# Side-chain replacements in a nanobody against UPF0235 protein Avin_03050

A protein surface made of nonpolar side chains and exposed backbone poses a double chemical problem: a binder must fit closely enough to displace water, yet avoid burying peptide groups without hydrogen-bond partners. The site examined here, on UPF0235 protein Avin_03050, presented such a surface across strand, helix and loop.

Target sequence: MSWYRWDGEDLILACHLQPKASKDEFAGLHGERLKIRLTAPPVEGKANAHLLAFLAGVFGVPKSQVSLESGESNRQKRVRIRRPRQLPALPGLAPRPDA

Starting nanobody (VHH): EVQLVESGGGLVQPGGSLRLSCAASGRTSRINFMAWYRQAPGKGRELVAGIGKYGLAAYADSVKGRFTISRDNAKNTLYLQMNSLRPEDTAVYYCAATTLTNWDRVVKSEEAYDYWGQGTLVTVSS

Predicted structure:
Amino acid sequence: MSWYRWDGEDLILACHLQPKASKDEFAGLHGERLKIRLTAPPVEGKANAHLLAFLAGVFGVPKSQVSLESGESNRQKRVRIRRPRQLPALPGLAPRPDA
Amino acid sequence: EVQLVESGGGLVQPGGSLRLSCAASGRTSRINFMAWYRQAPGKGRELVAGIGKYGLAAYADSVKGRFTISRDNAKNTLYLQMNSLRPEDTAVYYCAATTLTNWDRVVKSEEAYDYWGQGTLVTVSS
Repeated sequence: MSWYRWDGEDLILACHLQPKASKDEFAGLHGERLKIRLTAPPVEGKANAHLLAFLAGVFGVPKSQVSLESGESNRQKRVRIRRPRQLPALPGLAPRPDA
Repeated sequence: EVQLVESGGGLVQPGGSLRLSCAASGRTSRINFMAWYRQAPGKGRELVAGIGKYGLAAYADSVKGRFTISRDNAKNTLYLQMNSLRPEDTAVYYCAATTLTNWDRVVKSEEAYDYWGQGTLVTVSS
């Protein structure tokens, strides 16, 4: 399974979150997940909010277009990005098929 | 316009370490991917390592585990920490930058890079 898929116009990411990092960054692909380091403290609500804000900036959308679909209390998270306006340089990430 | 200036090259013994720096100036906000290339005498230029705006890096197999690429976006500076240096690492090292975001193009093709530094010489010799 891929670490991402398109669901219509939306991008679904399988993520593995590492809080308490020195900076916000992508840390690689591990199996079927995109590893993400965040400066947020390892406090569930703060880490989740920080993740969504980070991804909103990366994909060029308002924070309201980024939502957590699963993994609220788990480092393994599924995130939906509605209609991303830009794509970062990540291995295998391609524009949606009908674009 | 983007200008890239490398520094930190020099003579080092096998097993030694060096840290290269590349200062970027000008319209750097458009830079999405930066890389170090190297060219040994009589050879073509090859990718050593590259790094995206959000920290994800790629390395040539010959340097994995010995070299670490990093970048400081606030200072517009790219770094290459080179450990356990070998004579075959002797080359002119070039800093390169591109506005492209396609991973395969930026890690496989030097033609993806719009901006190049003048290079810094690294010599690994007894």

All structures and outcomes were computed, and none was confirmed by experiment. Residues were numbered sequentially along each chain, not by an antibody scheme. Each candidate was made from, and compared with, the best design so far, called the template.

Initially, the binder's CDR2 loop placed Tyr54 and Leu56 against the site, while Phe33 in CDR1 and Trp103 in CDR3 met the target loop around Ala89.

## Asp104→Glu

The first candidate lengthened Asp104 in the binder's CDR3, which had no stable target contact, to glutamate. Its predicted grip tightened. Glu104 formed a hydrogen bond to the backbone of target Gly92, probably because the extra methylene brought the carboxylate within reach. This candidate became the template.

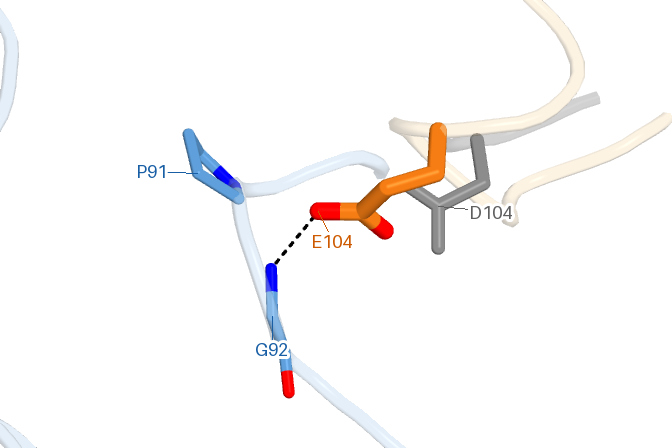
Asp104→Glu near target Pro91 and Gly92, with the old side chain gray, the new one orange and target residues blue. Only one of the repeated predictions is pictured each time, with dashes for its possible hydrogen bonds; the discussion ignores those that don't recur across predictions.

## Tyr54→Gln

Glutamine replaced binder Tyr54, which lay against target Phe26, Phe54, Val58 and Pro88 and shared a backbone-to-backbone hydrogen bond with Phe26. The replacement was predicted to impair binding severely. No reliable pose emerged, and tyrosine was retained. A flexible, polar amide was presumably a poor substitute for a broad ring among nonpolar neighbours.

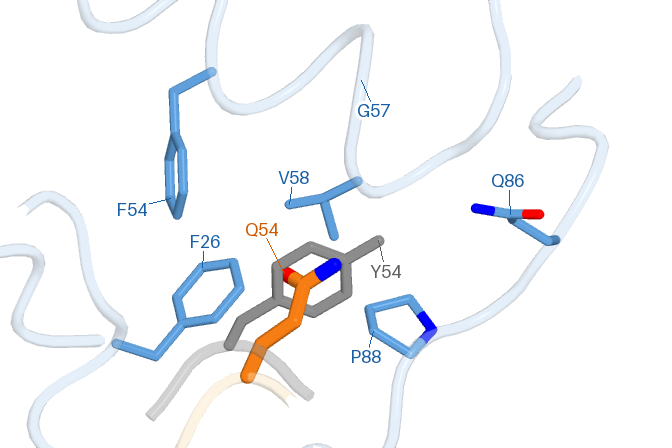
Tyr54→Gln with target Phe26, Phe54, Val58 and Pro88.

## Tyr54→Ile

Isoleucine took the place of binder Tyr54 in the same nonpolar cluster. This candidate fell far below the template in computed binding and could not be placed with confidence. Hydrophobicity alone seemed insufficient, perhaps because a short, branched chain could not span the surface that tyrosine covered.

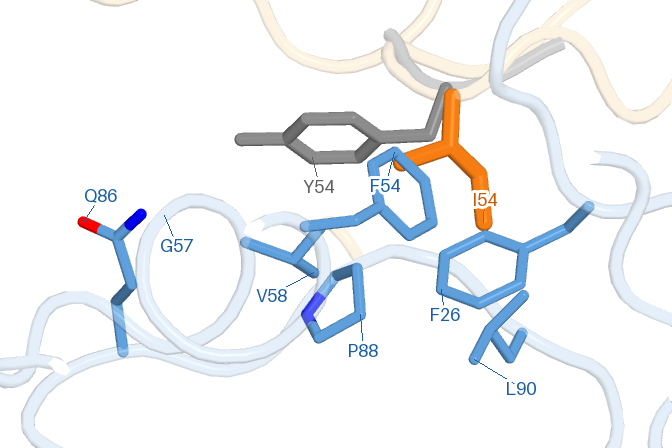
Tyr54→Ile laid onto the template's pose, with target Phe26, Phe54, Val58 and Pro88.

## Tyr54→Thr

Binder Tyr54, which bridged target Phe26 and Val58, was exchanged for threonine, another hydroxyl-bearing residue. The prediction was a large impairment. The arrangement of the complex became uncertain, suggesting that a hydroxyl close to the backbone could not stand in for the whole phenolic side chain.

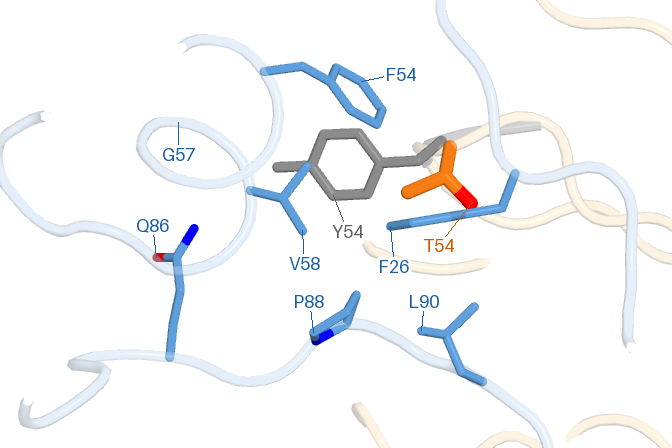
Tyr54→Thr laid onto the template's pose, with target Phe26, Phe54, Val58 and Pro88.

## Leu56→Met

Methionine replaced binder Leu56, which in the template touched target Phe26, Ala27, Gly28, Leu90 and Pro91. The candidate was modelled as engaging the target more tightly and became the new template. Met56 kept these neighbours except Ala27, so the gain did not come from new partners. Its flexible, unbranched chain may have settled more comfortably between the target's strand and loop.

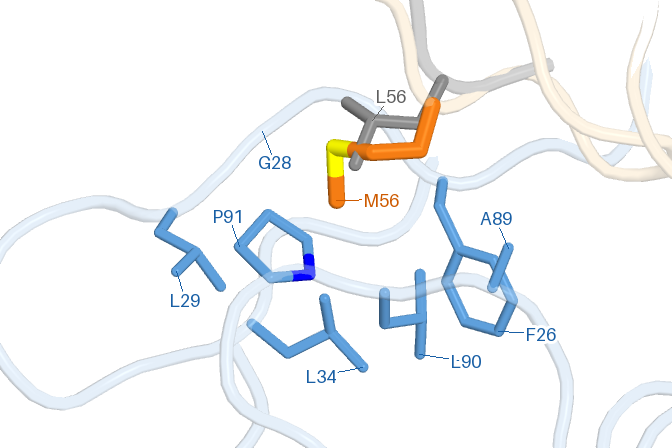
Leu56→Met with target Phe26, Gly28, Leu90 and Pro91.

## Tyr54→Leu

Leucine was substituted for binder Tyr54, still seated against target Phe26, Phe54, Val58 and Pro88. With it in place, the binder was expected to bind far worse. No dependable pose was found. Since leucine lacks the β-branch of isoleucine and threonine, loss of tyrosine's shape and reach seemed a likelier common cause than branching near the backbone.

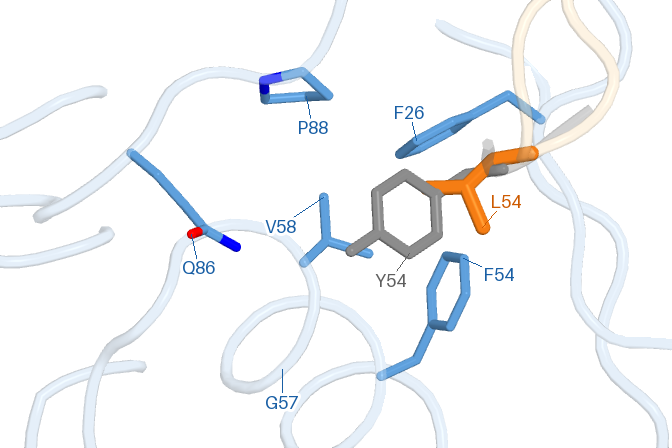
Tyr54→Leu with target Phe26, Phe54, Val58 and Pro88.

## Phe33→Met, Tyr54→Asn, Gly55→Pro and Trp103→Tyr

These replacements altered all three binder CDRs. Phe33 had touched target Ala89, Tyr54 had occupied the nonpolar cluster, Gly55 had grazed target Glu25 and Phe26, and Trp103 had covered target Ala89, Leu90 and Pro91. The predicted grip loosened greatly, leaving no trustworthy pose. Losing Tyr54 may have been enough, although proline's backbone constraint and the smaller side chains at 33 and 103 could also have contributed.

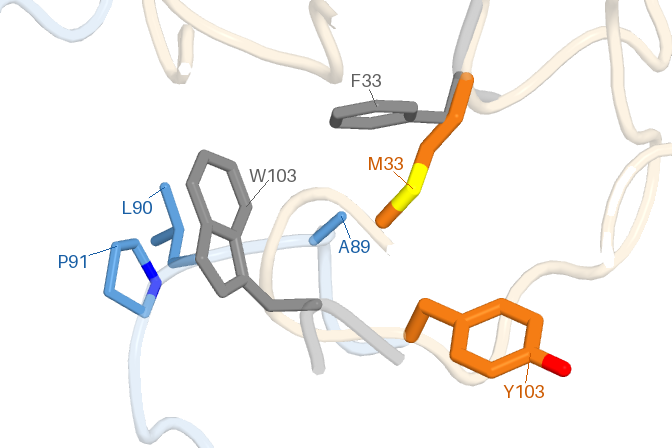
Trp103→Tyr and Phe33→Met laid onto the template's pose, with target Ala89, Leu90 and Pro91.

## Ser29→Phe, Met56→Leu, Glu104→Asp and Asp114→Ala

This candidate reverted binder Met56, which lay between target Phe26 and Pro91, and Glu104, which bonded to target Gly92. It also replaced Ser29 and Asp114, neither in lasting contact. Together the changes were predicted to impair binding severely. Leu56 touched target Ala27, Leu90 and Pro91, the Gly92 bond disappeared, and Phe29 and Ala114 found no steady partner. Undoing the earlier gains probably contributed, but no replacement was isolated.

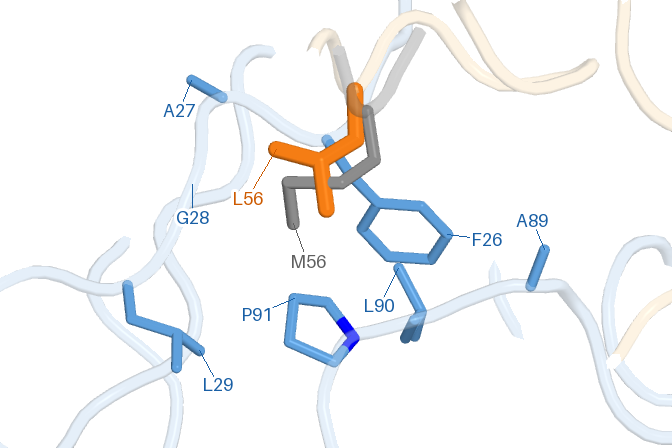
Met56→Leu with target Phe26, Ala27, Gly28, Leu90 and Pro91.

## Arg30→Ser, Arg105→Tyr, Val106→Leu and Asp114→Ala

None of these four binder residues had touched the target consistently. The candidate carrying their replacements outperformed the template in predicted binding and succeeded it. Leu106 brushed target Ala89, and the unchanged binder Thr101 now rested on that alanine, while Ser30, Tyr105 and Ala114 made no stable contact. CDR3 may have settled more closely against the target loop, although the gain could be assigned only to the group.

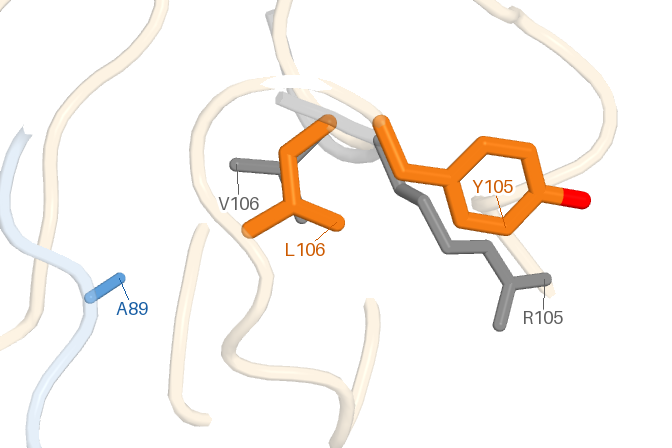
Val106→Leu and Arg105→Tyr with target Ala89.

## Ser29→Phe, Met56→Leu, Glu104→Asp and Glu110→Pro

Here the reversions of binder Met56 and Glu104, still engaged with the target's strand and loop, accompanied replacements at the noncontacting Ser29 and Glu110. The computed result was a large impairment. Leu56 held only target Gly28 and Pro91, Asp104 lacked the Gly92 bond, and Phe29 and Pro110 gained no steady contact. Poorer packing and the missing hydrogen bond offered a plausible, possibly partial, explanation.

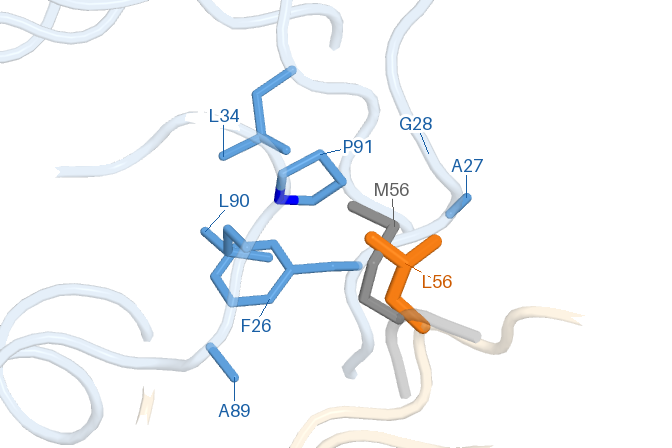
Met56→Leu with target Phe26, Gly28, Leu90 and Pro91.

## Ser29→Phe

Binder Ser29, in CDR1 and without a regular target partner, was now replaced alone. The candidate was modelled as engaging the target less tightly than the template did. Phe29 also lacked a partner, so the contacts did not explain the loss. This replacement may therefore have added to the larger declines in both combinations that contained it.

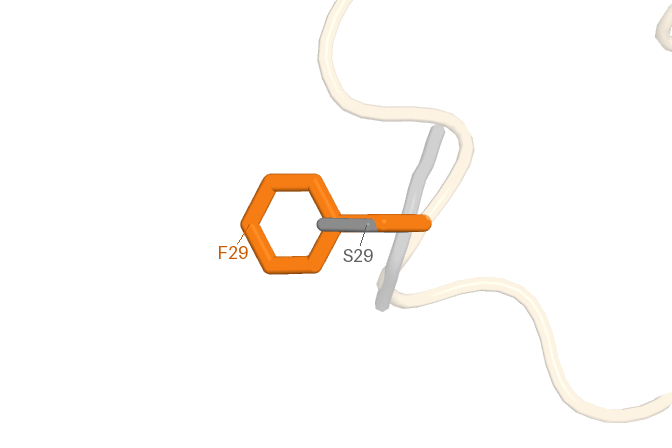
Ser29→Phe, with no target residue close enough to be drawn.

## Ala57→Thr

Threonine replaced binder Ala57, which adjoined Met56 but made no persistent target contact. With it in place, the binder was expected to bind about as well as before. Thr57 likewise stayed unengaged, probably leaving its added bulk and hydroxyl without a role. The template was kept.

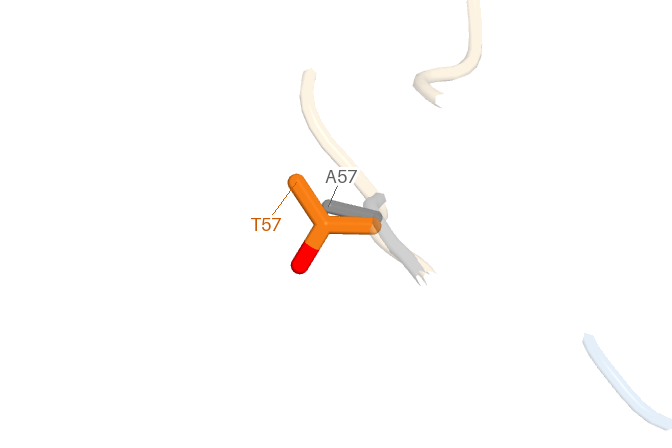
Ala57→Thr, with no target residue near enough to appear.

## Lys108→Thr

The binder was next altered at Lys108, a CDR3 residue with no lasting target contact. Its predicted grip stayed much as it was. Thr108 acquired no contact either, suggesting that the positive charge mattered little here. The replacement was not carried forward.

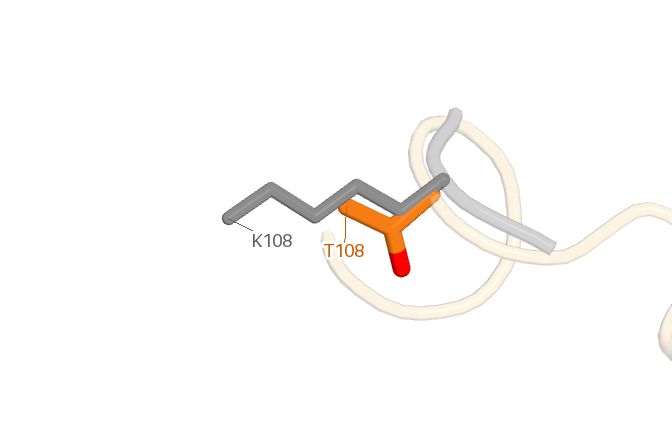
Lys108→Thr, with no target residue within drawing distance.

## Tyr54→Arg

Arginine, long and ending in a planar group, replaced binder Tyr54 against target Phe26, Phe54, Val58 and Pro88. It was predicted to impair binding greatly, and no convincing pose resulted. Length evidently did not suffice, and drawing a charged group out of water into these nonpolar surroundings was probably costly.

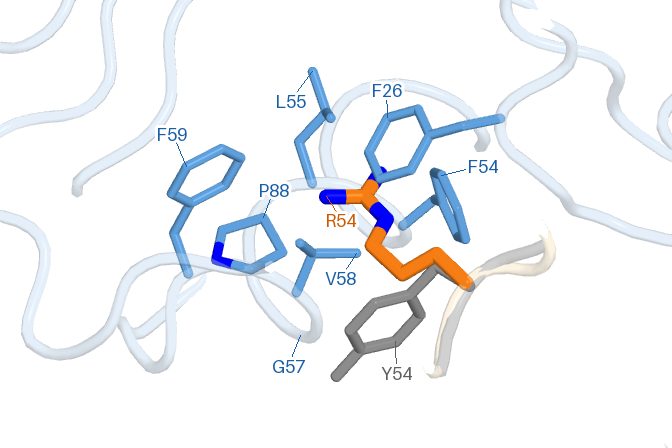
Tyr54→Arg laid onto the template's pose, with target Phe26, Phe54, Val58 and Pro88.

## Tyr54→Phe, Gly55→Asn, Trp103→Val and Leu106→Val

In the template, binder Tyr54 and Gly55 met the target around Phe26, Trp103 covered target Ala89 to Pro91, and Leu106 lightly touched Ala89. The candidate replacing all four fell far short of the template in computed binding and had no reliable pose. Retaining a ring at 54 did not preserve the complex, but this did not establish a need for tyrosine's hydroxyl, since losing the broad tryptophan or the flexible glycine could also have been responsible.

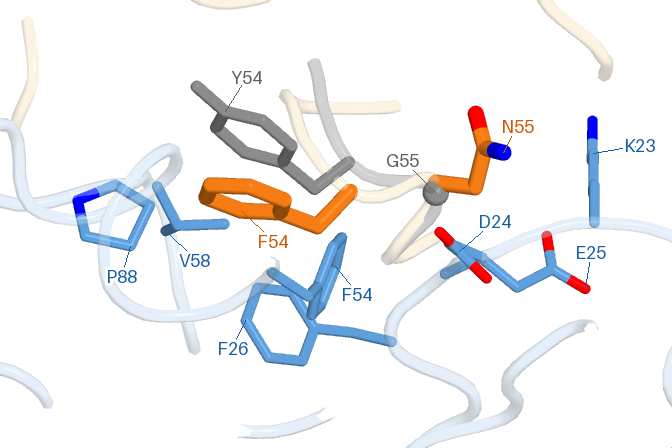
Binder Tyr54→Phe and Gly55→Asn laid onto the template's pose, with target Glu25, Phe26, Phe54, Val58 and Pro88.

## Tyr54→Asp

Aspartate replaced binder Tyr54 amid the target's phenylalanines, valine and proline. The prediction was a severe impairment, with the binder's placement unresolved. A short, strongly hydrated carboxylate probably sacrificed the ring's packing while adding a penalty for burial.

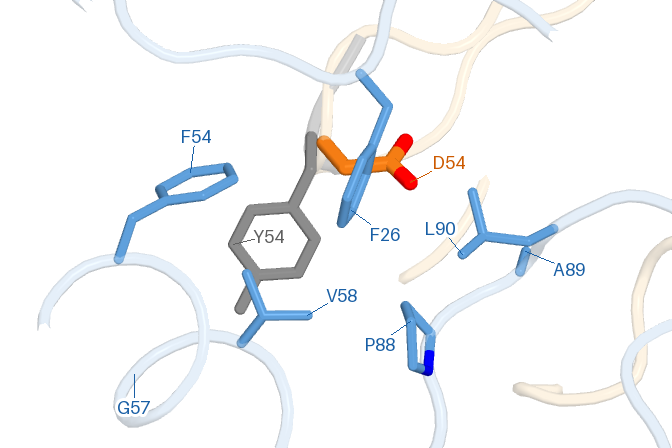
Tyr54→Asp laid onto the template's pose, with target Phe26, Phe54, Val58 and Pro88.

## Glu110→Pro

Binder Glu110, in CDR3 and without stable target contact, was changed to proline alone. The candidate was modelled as engaging the target about as tightly as the template, which was retained. Pro110 formed no steady contact, and this part of the loop apparently tolerated both lost charge and a stiffer backbone.

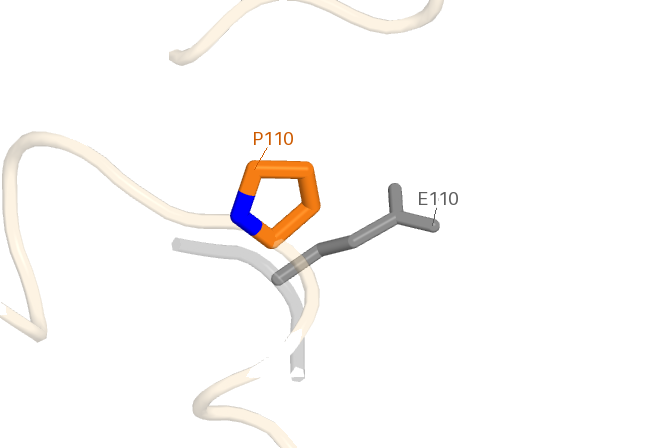
Glu110→Pro, with no target residue close enough to be drawn.

## The accumulated replacements

The best design carried Asp104→Glu, Leu56→Met and the group Arg30→Ser, Arg105→Tyr, Val106→Leu and Asp114→Ala. It was predicted to bind far better than the starting nanobody, through a confidently modelled interface.

Final sequence: EVQLVESGGGLVQPGGSLRLSCAASGRTSSINFMAWYRQAPGKGRELVAGIGKYGMAAYADSVKGRFTISRDNAKNTLYLQMNSLRPEDTAVYYCAATTLTNWEYLVKSEEAYAYWGQGTLVTVSS

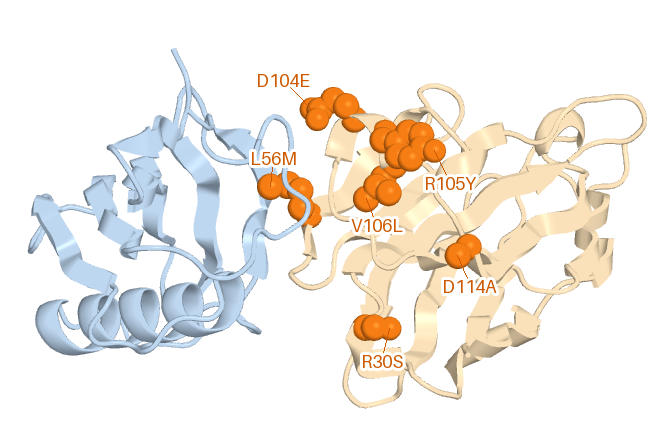
The final complex, with the target pale blue, the binder pale orange and side chains that differ from the start as orange spheres.

The predictions favored a binder anchored by tyrosine at 54, with its ring against target Phe26, Phe54, Val58 and Pro88 and its backbone bonded to Phe26. They preferred flexible methionine to leucine at 56, and at 104 a glutamate long enough to reach the backbone of target Gly92. Binder Phe33, Thr101 and Trp103 covered the target loop around Ala89, where broad nonpolar contact seemed worth preserving, although none was tested alone. Binder positions 57, 108 and 110 tolerated the replacements tried without benefit. The predictions argued against phenylalanine at 29 and, most strongly, against aliphatic, smaller polar or charged side chains in place of Tyr54.